Point mutations in a minibinder against nitrogen regulatory protein P-II

The target is nitrogen regulatory protein P-II from Burkholderiaceae.

Target sequence: MELKCVIAVVRPEVLTALERRLAALHIHGLTVTKVMGFGAHPNPYANDPTTEHIKIEIFTTADNVAGLAKEIIDVAKERSGDDGVIAVVSVEHFWRVRTASESPP

Starting binder sequence: SREFRELMRKIRRVQSEGGLIQYLFVDLTHLERGEPPPVLIILEIKEPDGRLTYEVVVMTVTLEELEEILEAMRNR

Computed backbone of the complex, before any changes:
Amino acid sequence: MELKCVIAVVRPEVLTALERRLAALHIHGLTVTKVMGFGAHPNPYANDPTTEHIKIEIFTTADNVAGLAKEIIDVAKERSGDDGVIAVVSVEHFWRVRTASESPP
Amino acid sequence: SREFRELMRKIRRVQSEGGLIQYLFVDLTHLERGEPPPVLIILEIKEPDGRLTYEVVVMTVTLEELEEILEAMRNR
């Protein structure tokens, strides 16, 4: 089973709606951090680098990535327009501290 | 760190081939505490046929290393 981490950088107002949407899909365990962004091209981030965004990280299986990305995009467009990016990285191992065992998210 | 040196070599190669660091996102919580921040970097890579591809890098860097990344973005 191939594991991925879906990383979304979005405006903070997206979070509540996204959490509700993901809970309905039985997706839990997302992490949220505040980030500051720098871009190479003129865009909202480059013109106002102090504009606060959040980074949301979701561990999932490769099979779920496309559906999850679509949900994030849909919510972000509804709440904040065209602002945001989604990146996906591979996860080599995933352990749960509670069980001290390797298991899928 | 060795991982960071590999990243900088990759960045220099990407830039020499016409690519760039498209985005850098820095964790504000760690940064505000003076702790090594996690960063998310999106590299735009120009392939030999002119097509653009993208690579995502996630790592924790020292503040000195963060300054090197920012310098590389300015000197593209």

All structures and effects on binding described here are computed, and none has been tested experimentally.

(1) L20H gives a predicted loss relative to the starting design, which remains the current lead. Leu20, in the binder's first strand, rests against target Ala40, whereas the histidine variant cannot be placed reliably on the target. A polar ring is probably a poorer partner than leucine for the alanine methyl group.

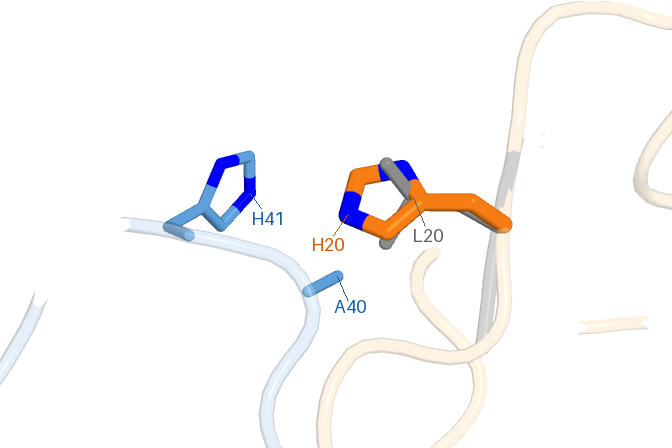
L20H overlaid on the lead's pose, with the old side chain in gray, the new one in orange, and target Ala40 and His41 in blue. Only one of the repeated predictions is pictured each time, with dashes for its possible hydrogen bonds; some don't hold up in repeat predictions, and the text doesn't count them.

(2) I42V is strongly disfavored by the calculation. Ile42, in the binder's second strand, only grazes target Val85, yet removing one carbon leaves the binding mode uncertain. So light a contact does not explain the size of the loss, which may involve packing within the binder.

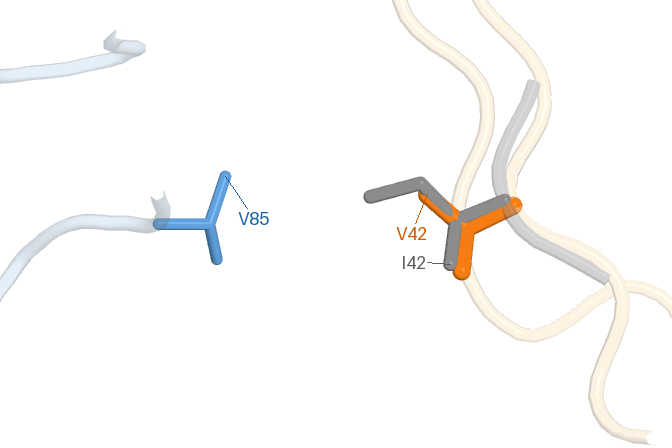
I42V superimposed on the lead's pose, beside target Val85.

(3) With L31F, predicted affinity decreases sharply. Leu31, in the binder's second helix, lightly contacts target Met36, and the variant yields no dependable complex. Phenylalanine is also hydrophobic, so its larger, flatter shape is the likelier problem.

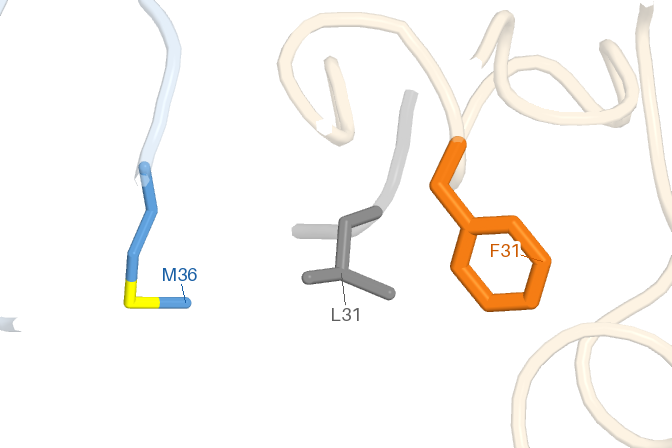
L31F laid onto the lead's pose, near target Met36.

(4) L24Y underperforms the current lead in silico. Binder Leu24, in the first strand, both packs against target Phe38 and forms a backbone hydrogen bond with it. Tyrosine could in principle stack on that ring, but no well-defined pose emerges, suggesting that leucine fits the space better.

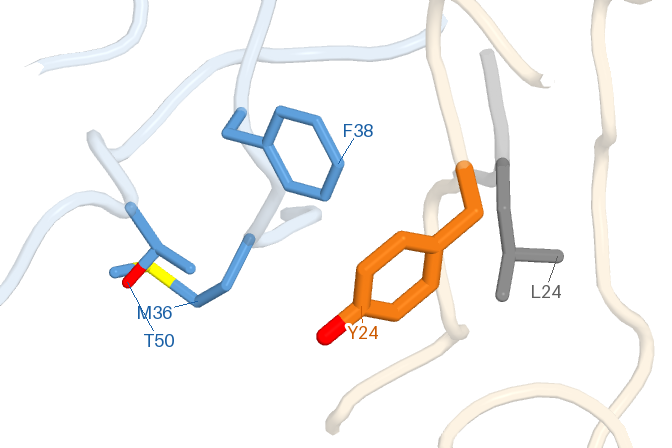
L24Y with target Met36, Phe38 and Thr50.

(5) L24A produces a large predicted loss, again without a reliable pose. Alanine can still form backbone hydrogen bonds, but it lacks most of the surface that leucine lays against target Phe38. Together, the two substitutions suggest a need for a medium-sized nonpolar side chain.

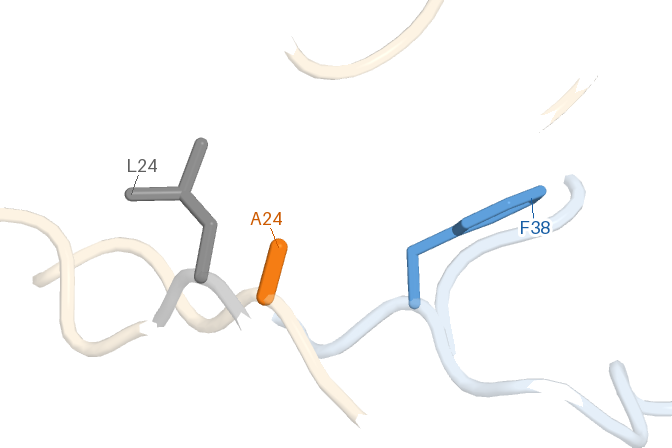
L24A next to target Phe38.

(6) With Y23T, the modelled interface deteriorates markedly. Binder Tyr23 reaches from the first strand to target Val85, while the variant has no settled position. Threonine generally suits strands, but it may be too short to replace the ring's packing.

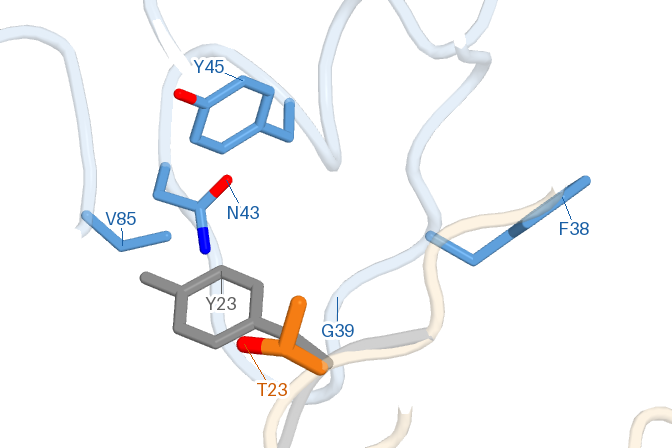
Y23T overlaid on the lead's pose, with target Phe38, Gly39, Tyr45 and Val85.

(7) Y23H also underperforms by a wide margin in silico. Histidine keeps an aromatic ring where tyrosine meets target Val85, yet the binder's placement is again doubtful. Both replacements are smaller than tyrosine, which points to its broad packing surface as the useful feature.

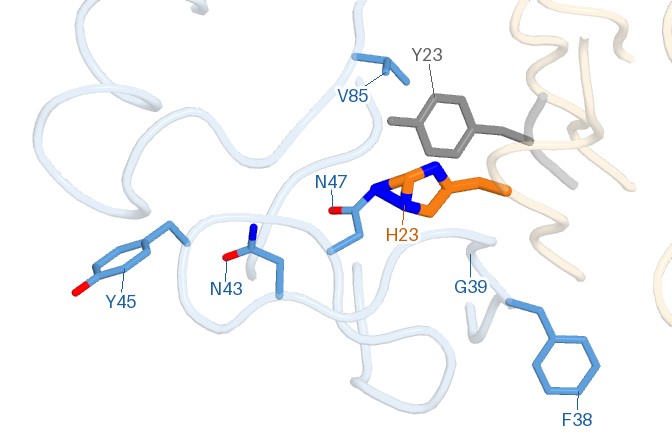
Y23H among target Phe38, Gly39, Tyr45 and Val85.

(8) R76Q gives a predicted gain and becomes the current lead. The binder's C-terminal Arg76 donates a hydrogen bond to the backbone of target Ala40, a loop residue that Gln76 merely brushes. The contacts do not account for the gain, although they suggest that this bond is dispensable.

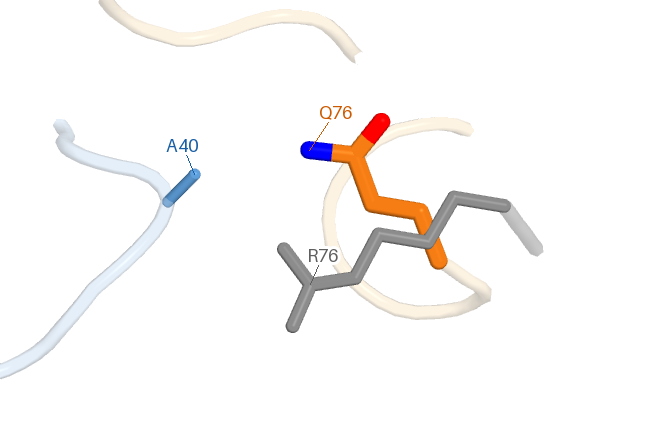
R76Q beside target Ala40.

(9) L40Q is heavily disfavored by the calculation relative to the new lead. Leu40, in the binder's second strand, lies against target Ile7, and glutamine leaves the complex poorly defined. An amide on this nonpolar patch would probably shed water without finding adequate hydrogen-bond partners.

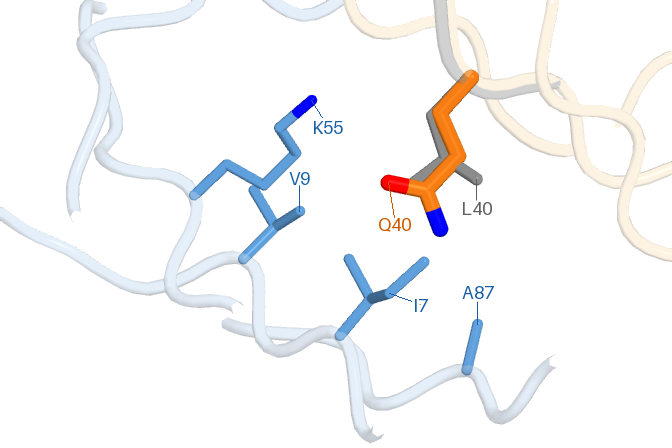
L40Q superimposed on the lead's pose, with target Ile7, Val9, Lys55 and Ala87.

(10) With V58Q, the modelled interface improves, and the mutation is carried forward. Val58, in the binder's third strand, grazes target Ile7 and Val89. Gln58 keeps these light contacts and just reaches target Lys55 and Glu57, while binder Val56 loses its packing with target Ala87. A longer, polar side chain may suit the charged neighbors, although no specific hydrogen bond is evident.

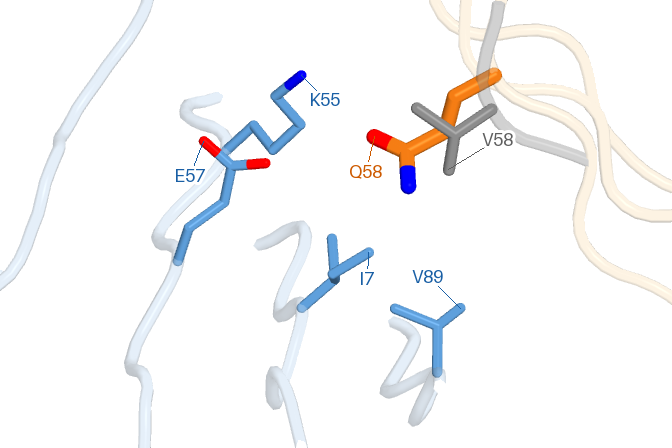
V58Q with target Ile7, Lys55, Glu57 and Val89.

(11) V26Y greatly decreases predicted affinity. Binder Val26, in the first strand, hydrogen-bonds backbone to backbone with target Met36 and sets its side chain against target Phe38. The variant has no trustworthy pose, perhaps because the bulky ring crowds the paired strands.

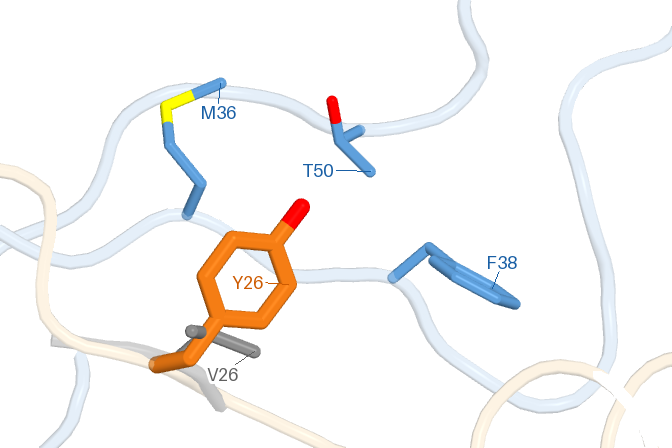
V26Y near target Met36, Phe38 and Thr50.

(12) S16A causes a large predicted loss and leaves the docking uncertain. Ser16, in the binder's first helix, makes no consistent contact with the target, so the interface offers no explanation. Its hydroxyl may help maintain the binder's own structure.

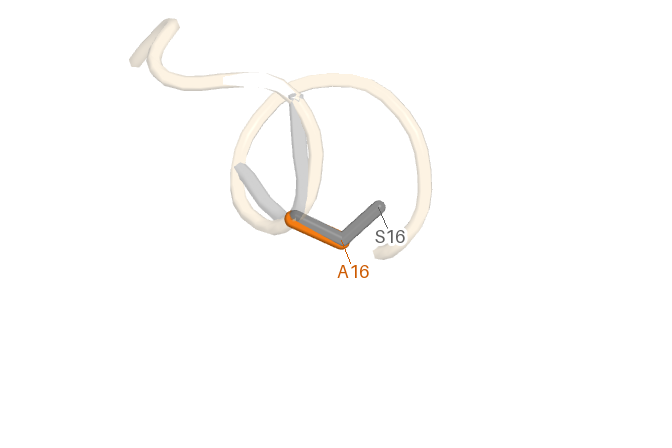
S16A laid onto the lead's pose, with no target residue close enough to draw.

(13) L40A substantially underperforms in silico. Alanine removes most of the side chain that meets target Ile7, and the variant cannot be positioned with confidence. Given the glutamine result, this site appears to need both nonpolar character and enough length to reach the target.

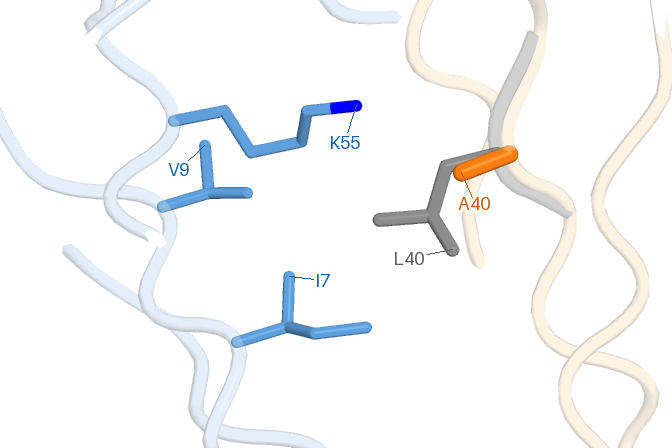
L40A overlaid on the lead's pose, with target Ile7, Val9 and Lys55.

(14) Q22L is favored by the calculation and joins the current lead. This first-strand binder position keeps its backbone hydrogen bond to target Ala40, while binder Phe25 loses its packing against target Val35. No new contact explains the gain, though leucine might stabilize the strand within the binder.

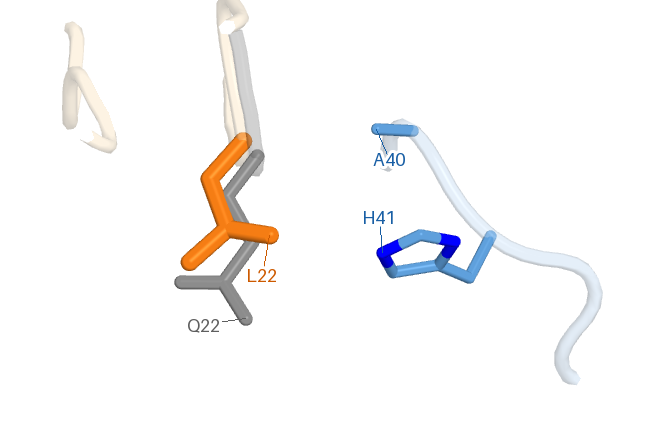
Q22L beside target Ala40 and His41.

(15) With L28F, the modelled interface deteriorates severely. Leu28, in the binder's second helix, forms a backbone hydrogen bond with target Lys34 and nestles among that residue, Val35, Met36 and Glu52. Phenylalanine gives no convincing pose, plausibly because its rigid ring does not fit this niche.

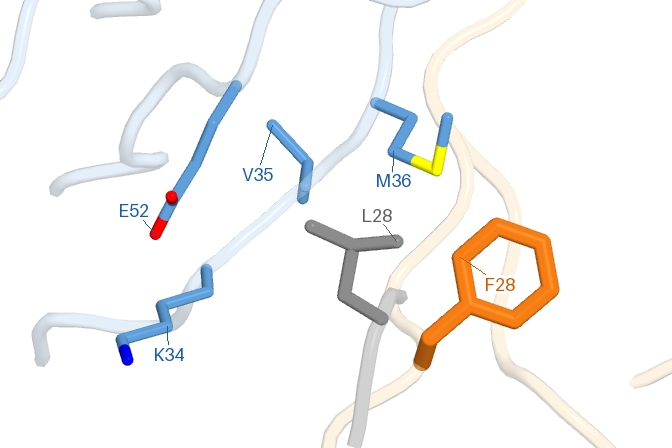
L28F among target Lys34, Val35, Met36 and Glu52.

(16) F25S sharply decreases predicted affinity. Binder Phe25, in the first strand, covers target Val9, Gly37 and Val85, whereas serine only skims target Val9, Val35, Met36 and Gly37. Binder Tyr23 gains packing with target Val9, Gly37 and Phe38, and binder Leu20 no longer rests on target Ala40. The tyrosine seems to take over part of the vacated surface without making up for the missing ring.

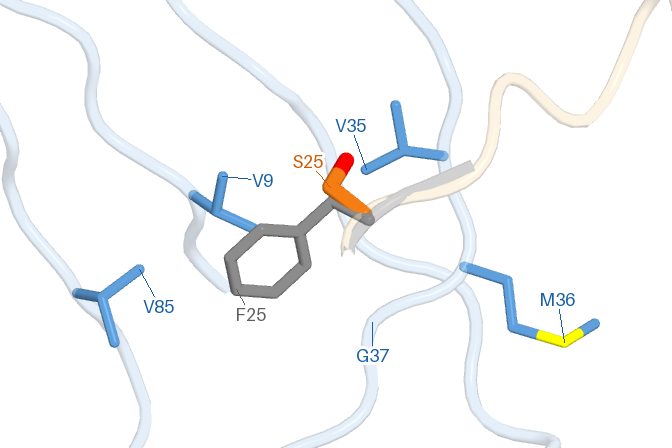
F25S with target Val9, Val35, Met36, Gly37 and Val85.

(17) T29E outperforms the current lead in silico and is retained. At this position in the binder's second helix, both threonine and glutamate make only marginal contact with target Lys34. Elsewhere, binder Phe25 regains its packing against target Val35. Attraction between the glutamate and the lysine may contribute, although no salt bridge is established.

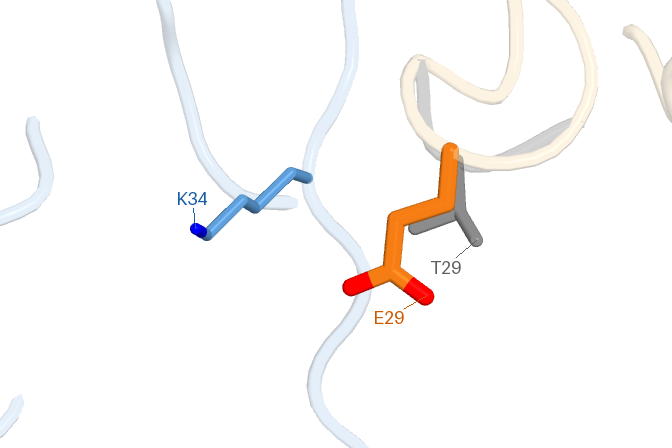
T29E next to target Lys34.

(18) F25G is strongly disfavored by the calculation. In the current lead, binder Phe25 packs against target Val9, Val35, Gly37, Tyr45 and Val85, while glycine only brushes target Met36 and Gly37. Binder Tyr23 trades target Gly39 and Val85 for Val9, Gly37 and Phe38, and binder Met73 loses its packing with target Gly39. As with serine, the rearrangement apparently cannot replace a large hydrophobic side chain.

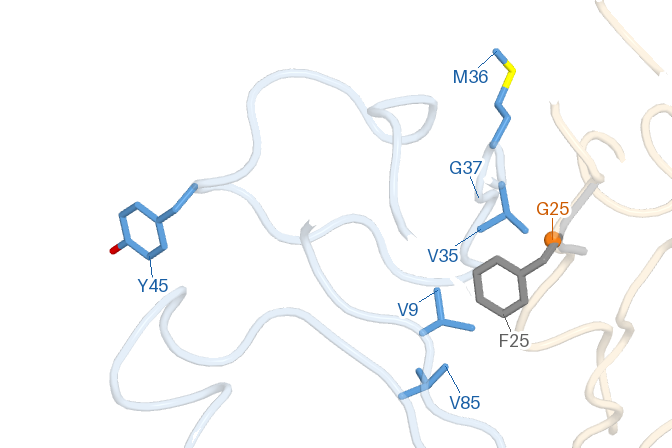
F25G with target Val9, Val35, Met36, Gly37, Tyr45 and Val85.

The best design is variant 17, which combines Q22L, T29E, V58Q and R76Q. It shows a large predicted gain over the starting design, and its interface is modelled with confidence.

Final binder sequence: SREFRELMRKIRRVQSEGGLILYLFVDLEHLERGEPPPVLIILEIKEPDGRLTYEVVQMTVTLEELEEILEAMRNQ

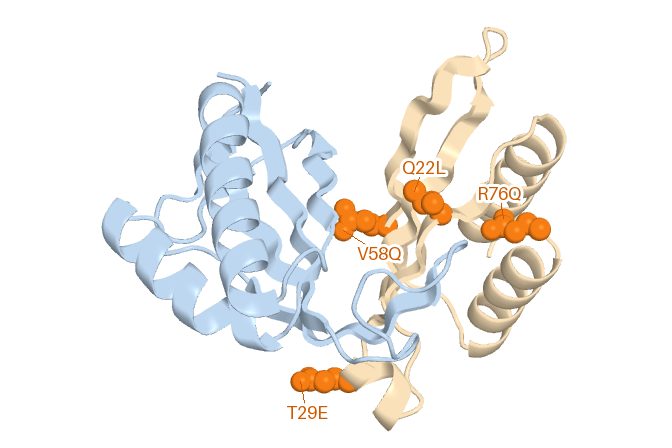
The final complex, with the target in pale blue, the binder in pale orange and the side chains that differ from the start as orange spheres.

The predictions favor a binder that pairs with the target segment from Lys34 to Ala40 through backbone hydrogen bonds at binder positions 22, 24, 26 and 28. Large aromatic side chains are preferred at binder Tyr23 and Phe25, which together cover target Val9, Val35, Gly37, Gly39, Tyr45 and Val85. Aliphatic residues suit binder positions 24 and 26, which join Leu70 and Met73 around target Phe38. Leucine is favored at position 20, against target Ala40, and at positions 28 and 31, against target Met36.

Around this core, the calculation prefers leucine at binder position 22, glutamine at 76, and polar side chains near target charges: Glu29 by target Lys34, and Gln58 by target Lys55 and Glu57. In the binder, it disfavors aromatic rings at 24, 26, 28 and 31, smaller side chains at 23, 24, 25, 40 and 42, polar replacements at 20 and 40, and removal of the Ser16 hydroxyl.